Substitutions in a nanobody against a CheY-like receiver domain

The target is a response regulator receiver domain protein (CheY-like) from Novosphingobium.

Target sequence: MTATIKEPPLVLVVEDGLLVAMAIEDALLERGFGVQVATTLARAEEIITQNLPQAALLDLQLPDGHSVELARRLHEAGCRVAISSALDSGEVFESCHFAARFGKPASPDLLADWVASVTDAGMPNPACPSPGTG

Starting nanobody, numbered sequentially rather than by an antibody scheme: QVQLQESGGGLVQAGGSLRLSCAASGNISSIKAMGWYRQAPGKERELVAGINKDSIKYYADSVKGRFTISRDNAKNTVYLQMNSLKPEDTAVYYCAVGLTARIGREEDYDYWGQGTQVTVSS

This is the structural model for those sequences.
């Protein structure tokens, strides 16, 4: 019996710029990840109710709002989260201290390397929730 | 203290379906995730599926497309719809609950039920 029970780790990319999203997707695919792309928060919500991604790369600002709440829910579910933004949006980012932060423009290879580092090591998410007073 | 009551296990022929249910009671306000494990004879326990308070879902690769997890928040009950069952799905299935919203790892769950047997005959 042949079983196709090993699927590539899923990464969610939430990015409204199509060319940027495609470049990030290409970098992730080359590293052996599965990728789903959303250009809005609403689409991202649909994706995550189908299966938890292992990592998510989120624009802070999207056509239908900020990704802060999506990022928090993904983090709480055990997903590793990075947020890309223009220069420091201090107050908005204070509620996302759990996420990696990347200034725009971020290299697709840099983002994909970060994903590989947080999903490949077999490192557990932190088991001590007190630092994550999030 | 959370009490878990599983039901729905049984004997089914390959290709058939079963629906497992698990009702939680007690300190249910602390529950942020619910899920299912299974353990086949001679095998390690395996996380099968999970769902958290935000309706984010996890499935093991071996069951994707065949099993569906859902829950009824009013009844604090989680369900596992198991379709296209195979003999290798034969196992004791355990309901589990977690006190965090994490769902994708076995260590994410804190309490388990006593289990219900699922047997899939060829």
């Amino acid at each position: 019996m042949t079983a196709t029970i090993k699927e590539p780790p899923l990464v969610l990319v939430v990015e409204d710029g199509l060319l940027v999203a495609m470049a990030i997707e290409d970098a992730l695919l080359e590293r052996g990840f599965g990728v789903q792309v959303a250009t809005t928060l609403a689409r991202a919500e649909e994706i995550i109710t189908q299966n938890l991604p292992q990592a998510a790369l989120l624009d802070l600002q999207l056509p239908d709002g900020h990704s802060v709440e999506l990022a928090r829910r993904l983090h709480e579910a055990g997903c590793r989260v990075a947020i890309s933004s223009a220069l420091d949006s201090g107050e908005v980012f204070e509620s996302c201290h759990f996420a990696a932060r990347f200034g725009k423009p971020a290299s697709p290879d840099l983002l994909a390397d970060w994903v590989a580092s947080v999903t490949d090591a077999g490192m557990p998410n932190p088991a001590c929730p007190s630092p994550g007073t999030g | 203290q959370v009490q878990l009551q599983e039901s729905g296990g049984g004997l089914v022929q390959a290709g058939g379906s079963l629906r497992l249910s698990c009702a939680a009671s007690g300190n249910i306000s602390s529950i942020k995730a619910m899920g299912w494990y299974r353990q086949a004879p001679g095998k390690e326990r395996e996380l099968v599926a999970g769902i958290n308070k935000d309706s984010i879902k996890y499935y093991a690769d071996s069951v994707k497309g065949r099993f569906t997890i859902s829950r009824d928040n009013a009844k604090n009950t989680v369900y596992l719809q198991m379709n296209s069952l195979k003999p290798e799905d034969t196992a004791v299935y355990y309901c589990a609950v977690g006190l965090t919203a994490r769902i994708g790892r076995e260590e994410d769950y804190d309490y388990w039920g006593q289990g219900t047997q699922v047997t899939v005959s060829s």

All structures and outcomes described here are predictions, and none comes from measurement.

The first mutant carries A101N in CDR3, where Ala101 rests against target Glu76. It ranks worse than the starting design, which remains the incumbent. Asn101 still meets Glu76, but the pose shifts and binder Lys53 loses its salt bridge to that glutamate, possibly through crowding by the larger side chain.

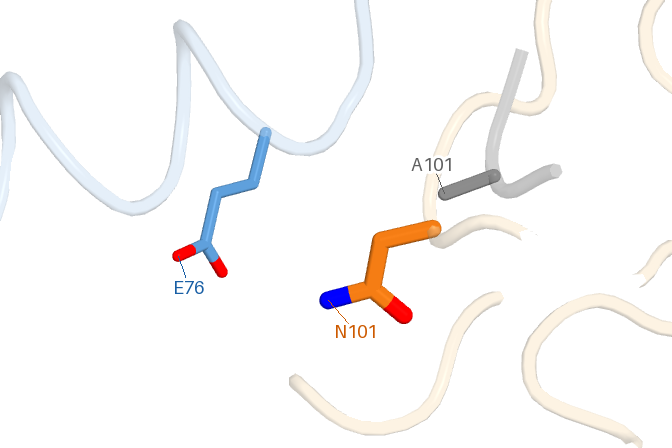
A101N beside target Glu76, with the old side chain in gray, the new one in orange and the target in blue. Dashes in these pictures mark polar contacts in a single prediction; some don't hold up in repeat predictions, and the text doesn't count them.

In K57P/Y58N/R105N, CDR2 loses Lys57, whose backbone hydrogen-bonds to that of target Leu52, and Tyr58, which grazes target Asn51; Arg105 in CDR3 has no steady partner. The mutant comes out ahead in the prediction and becomes the incumbent. Pro57 keeps the backbone bond and adds contact with target Thr49 and Gln50, while Asn58 settles against Leu52. Proline may stiffen this segment in a suitable shape, although the contributions cannot be separated.

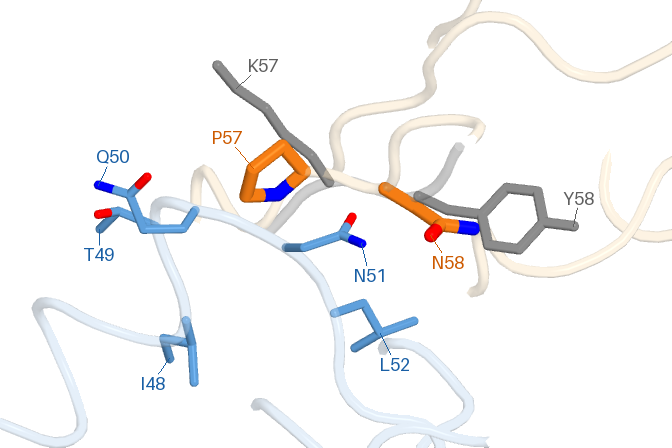
K57P and Y58N alongside target residues Ile48 to Leu52.

A101L places leucine where alanine touches target Glu76. The substitution is predicted to be deleterious. Leu101 retains that contact, but the binder's Lys53 salt bridge breaks again and its Asp54 leaves target Arg73. Since polar and hydrophobic replacements behave similarly, size is the likelier problem.

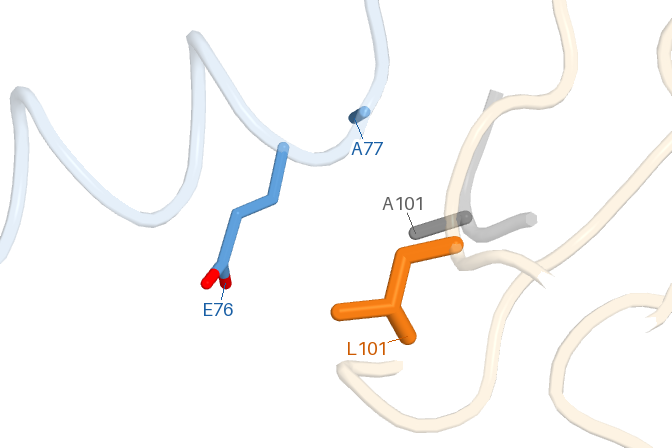
A101L with target Glu76 and Ala77.

D54G/P57A/R102I alters Asp54, which lies against target Arg73, Pro57, which meets target Thr49 and Gln50, and Arg102, which contacts target Ala77 and the Glu76 backbone. This mutant ranks far worse. It cannot be placed reliably on the target, so no contacts explain the result; glycine and the loss of proline may leave CDR2 too flexible.

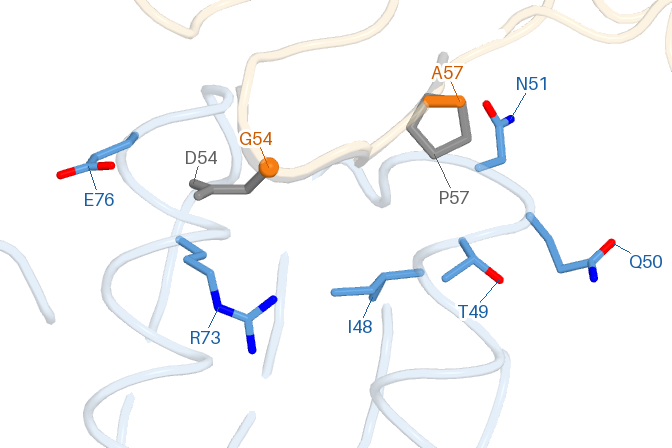
P57A and D54G overlaid on the incumbent's pose, near target Ile48 to Asn51, Arg73 and Glu76.

K53R/P57A/A101G changes Lys53 and Ala101, both partners of target Glu76, and the proline beside target Thr49. The modelled interaction gets much weaker. Ala57 forms backbone bonds with target Ile48, Asn51 and Leu52, but Arg53 finds no stable partner and Gly101 hardly reaches the surface. The added bonds apparently cannot offset a looser hold on Glu76.

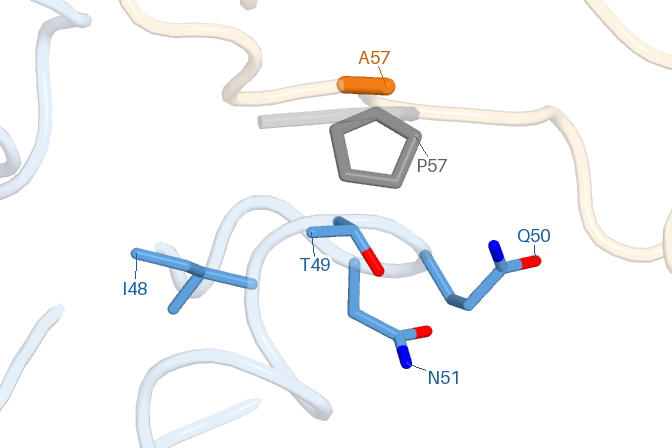
P57A next to target Ile48, Thr49, Gln50 and Asn51.

N52L/Y59Q/I103F replaces Asn52, in marginal contact with target Ala77, Tyr59, whose backbone bonds to target Asn51, and Ile103, which touches target Leu52 and bonds to the Ala77 backbone. By the model, the mutant is far less likely to bind. No dependable pose emerges; phenylalanine may fit poorly in the isoleucine's space, but any of the substitutions could be responsible.

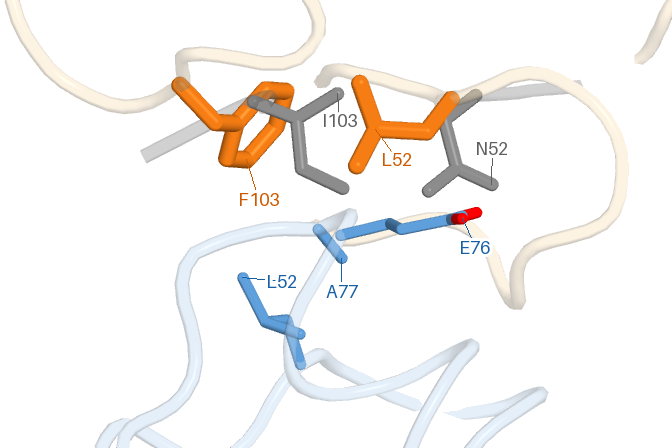
I103F and N52L superimposed on the incumbent's pose, with target Leu52, Glu76 and Ala77.

K53I/N58H/Y59R exchanges CDR2 residues that contact target Glu76, Leu52 and Asn51, respectively. It comes out far behind in the prediction. His58 gains a hydrogen bond to Asn51 and Arg59 one to the backbone of target Gln50, whereas Ile53 makes no lasting contact. Losing the salt bridge plausibly outweighs these polar additions.

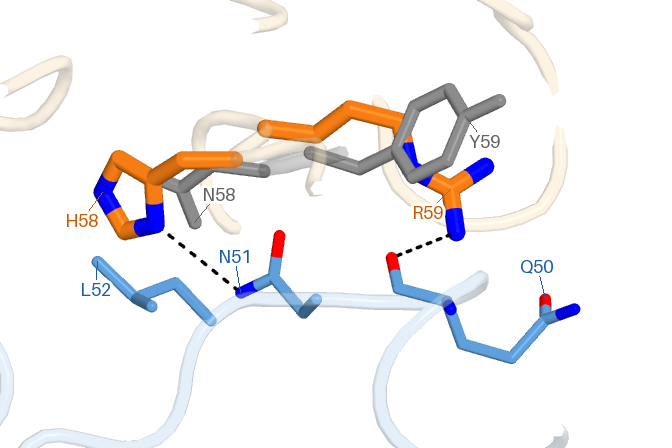
N58H and Y59R facing target Gln50, Asn51 and Leu52.

D54A removes a carboxylate that lies against target Arg73 but also near the like charge of target Glu76. The substitution is predicted to be strongly deleterious, and the binder's placement becomes uncertain. Aspartate's value beside the positive arginine, or in shaping the CDR2 turn, seems to exceed any cost in repulsion.

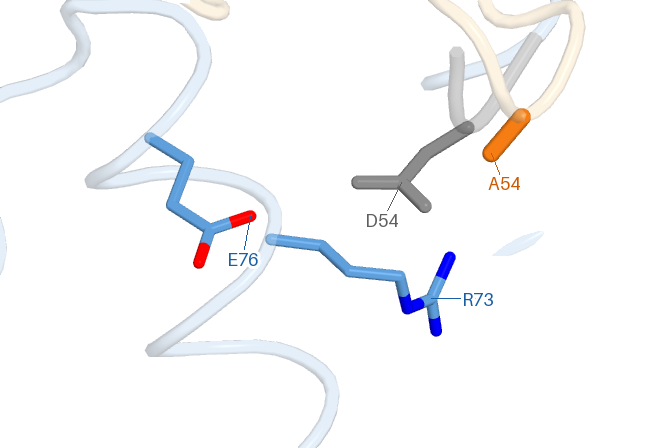
D54A laid onto the incumbent's pose, with target Arg73 and Glu76.

I103K puts a charge where Ile103 contacts target Leu52 and pairs with the backbone of target Ala77. The mutant ranks far worse and has no well-defined pose. A flexible, charged lysine is probably a poor substitute for a branched hydrocarbon against leucine.

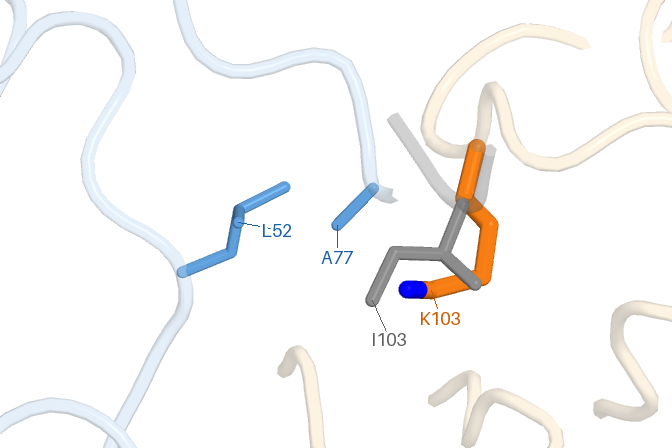
I103K overlaid on the incumbent's pose beside target Leu52 and Ala77.

D54R reverses the charge of the aspartate next to target Arg73 and Glu76. Binding becomes much less likely, by the model, and no reliable arrangement is found. Arginine could in principle pair with Glu76, but target Arg72 and Arg73 may repel it.

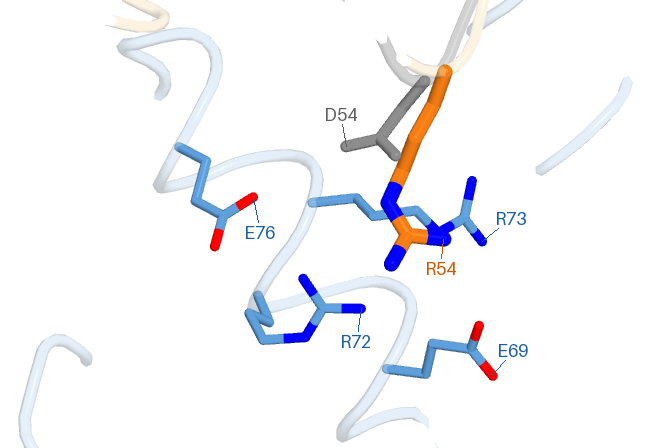
D54R set on the incumbent's pose among target Glu69, Arg72, Arg73 and Glu76.

K53V/P57I/N105R replaces the lysine paired with target Glu76 and the proline on target Thr49 and Gln50, and restores arginine at the noncontacting position 105. The modelled interaction gets weaker. Ile57 adds backbone bonds and binder Asp54 gains a salt bridge to target Arg72, but Val53 is disengaged and binder Ile103 leaves target Leu52. These losses may outweigh the gains.

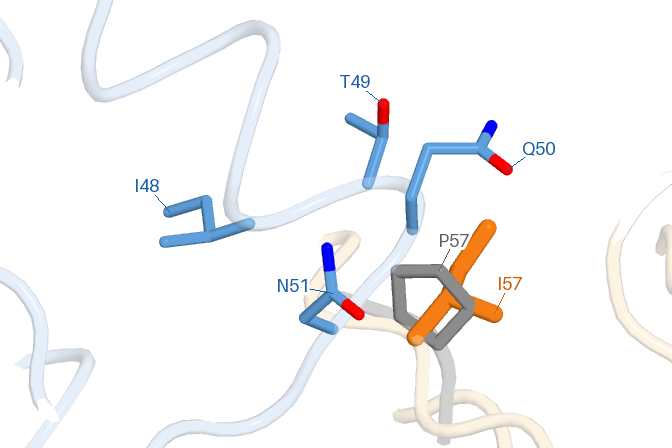
P57I along target residues Ile48 to Asn51.

D54E/I56W/R102V lengthens the acid beside target Arg73, enlarges Ile56, which nestles among target Ile48, Leu52 and Arg73, and shortens Arg102 beside target Ala77. The prediction puts it far behind. Without a trustworthy pose the cause is unresolved, although keeping a negative charge at position 54 does not suffice in this combination.

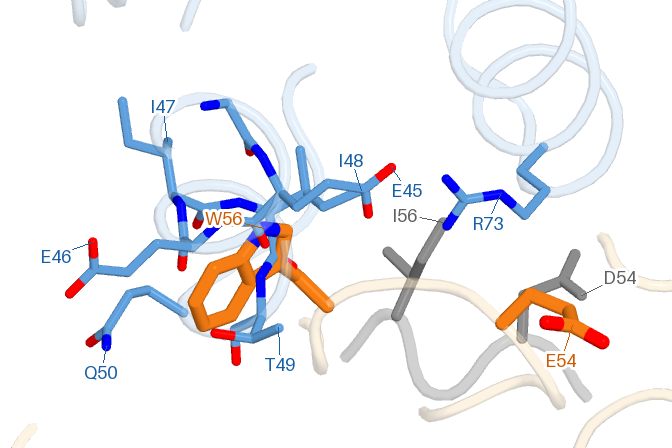
I56W and D54E superimposed on the incumbent's pose, with target Ala44 to Gln50 and Arg73.

I56V/P57I/G104K trims the isoleucine on target Ile48 and Leu52, replaces the proline on target Thr49, and adds a side chain at Gly104, which only brushes target Ala77. The combination is predicted to be highly deleterious. Its pose is uncertain; poorer hydrophobic filling by valine is one possible contributor.

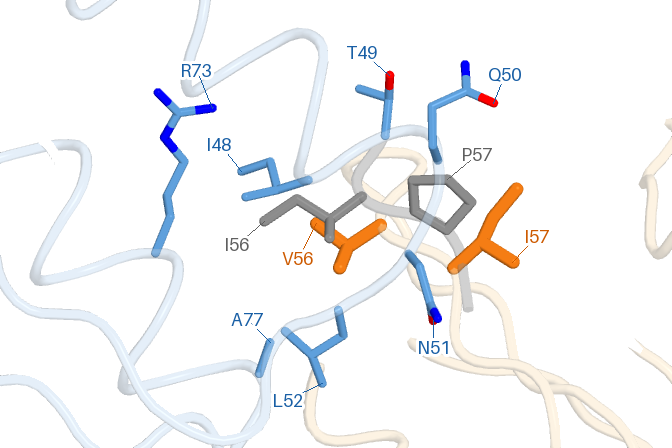
P57I and I56V with target Ile48 to Leu52, Arg73 and Ala77.

G104Q changes only that CDR3 glycine near target Ala77. The mutant ranks better and becomes the incumbent, retaining K57P/Y58N/R105N. Gln104 lies against target Leu52 and Gly78 and hydrogen-bonds to the Gly78 backbone. Its long, neutral side chain appears to fill unused space without displacing existing contacts.

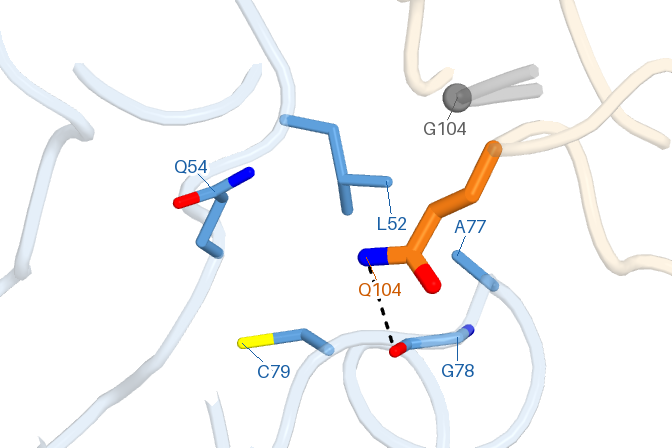
G104Q among target Leu52, Gln54, Ala77, Gly78 and Cys79.

A101N recurs on this background, again replacing the alanine against target Glu76. It comes out behind in the prediction. Asn101 keeps the contact while binder Lys53 loses its salt bridge, supporting the inference that extra bulk here disturbs the charge pair.

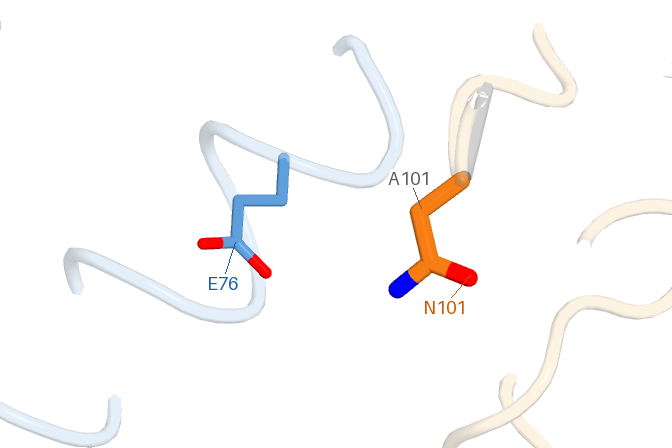
A101N in the Gln104 background, beside target Glu76.

I56W/Y59F/A101L enlarges the isoleucine on target Ile48, Leu52 and Arg73, removes the hydroxyl from the tyrosine at target Asn51, and extends the alanine on target Glu76. The modelled interaction weakens greatly. Trp56 reaches further, to target Leu70, Leu74 and Ala77, and hydrogen-bonds to target Glu45, while Phe59 keeps the backbone bond. However, binder Lys53 and Asp54 lose their partners, as with A101L alone, so tryptophan cannot be assigned all the blame.

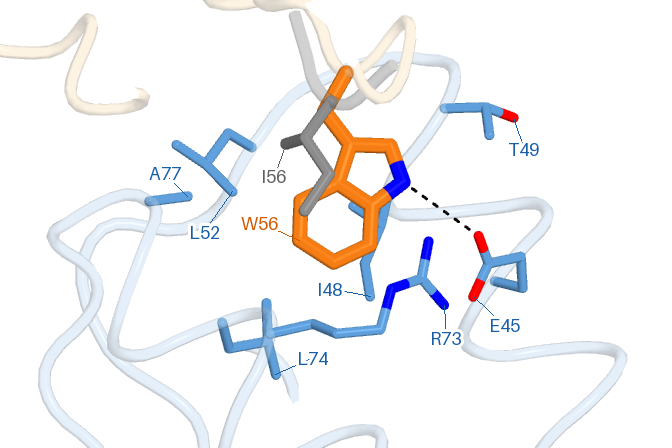
I56W surrounded by target Glu45, Ile48, Thr49, Leu52, Arg73, Leu74 and Ala77.

I56Y/P57T/Q104H alters the same isoleucine, the proline on target Thr49 and Gln50, and the glutamine bonded to target Gly78. This mutant ranks far worse. Each new residue forms hydrogen bonds, Tyr56 with target Glu45 and Arg73, and Thr57 and His104 with the target backbone. Yet binder Asn58, Tyr59 and Lys64 lose their interactions with target Leu52, Asn51 and Glu7, respectively, suggesting that the new bonds come at the expense of the wider fit.

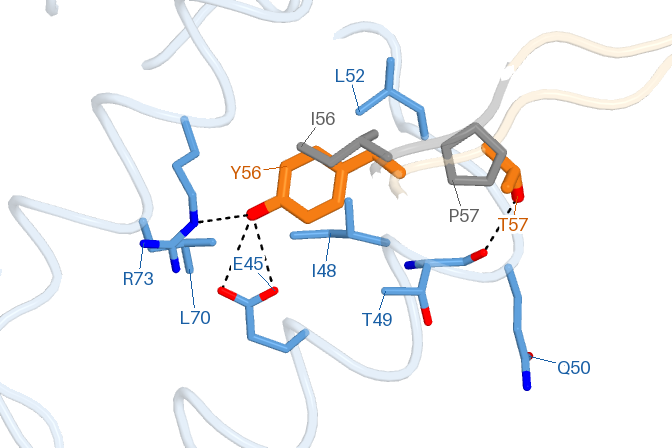
I56Y and P57T near target Glu45, Ile48, Thr49, Gln50, Leu52, Leu70 and Arg73.

I56V/Y59F/R102G shrinks Ile56 at target Ile48 and Leu52, Tyr59 at target Asn51, and Arg102 at target Glu76 and Ala77. The model finds it far less likely to bind and yields no settled pose to interpret. Reduced hydrophobic contact and a more mobile CDR3 are plausible causes.

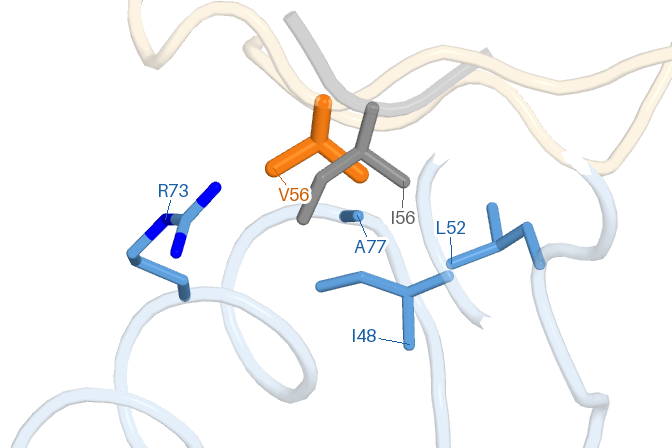
I56V with target Ile48, Leu52, Arg73 and Ala77.

The best design overall carries K57P/Y58N/G104Q/R105N. It ranks far better than the starting nanobody, and its interface is predicted with confidence.

Final sequence: QVQLQESGGGLVQAGGSLRLSCAASGNISSIKAMGWYRQAPGKERELVAGINKDSIPNYADSVKGRFTISRDNAKNTVYLQMNSLKPEDTAVYYCAVGLTARIQNEEDYDYWGQGTQVTVSS

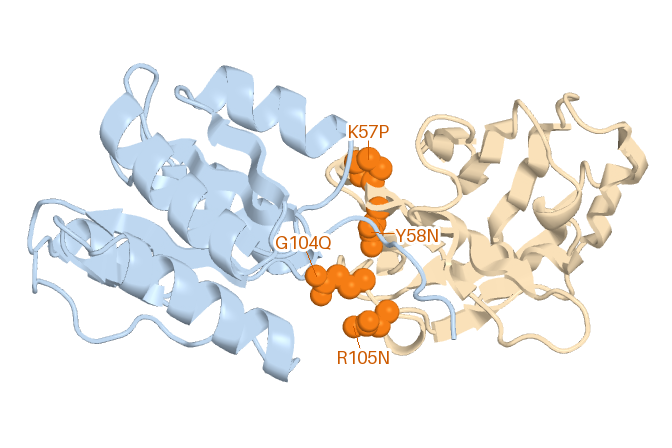
The final complex, with the target in pale blue, the binder in pale orange and side chains that differ from the start as orange spheres.

The predictions favor a binder that engages target Ile48 to Leu52 and Arg73 to Gly78 through CDR2 and CDR3. In CDR2, they favor lysine at 53 to pair with target Glu76, aspartate at 54 against target Arg73, and a medium-sized hydrophobic isoleucine at 56. Proline at 57 and asparagine at 58, introduced together, follow the target's Thr49 to Leu52 stretch, with backbone hydrogen bonds from binder positions 57 and 59. Framework Lys64 adds a salt bridge to target Glu7.

In CDR3, the preferred residues are a small alanine at 101, a hydrophobic isoleucine at 103 and a neutral, hydrogen-bonding glutamine at 104, with the backbone of Arg102 and Ile103 bonded to target Glu76 and Ala77. Single substitutions support the preferences at 54, 101, 103 and 104; the others rest on contacts and combined changes.

The predictions argue against bulk at 101, lysine at 103, replacing Asp54, and combinations that resize Ile56 or sacrifice the Lys53 salt bridge. New contacts are favored when they leave this existing network largely intact.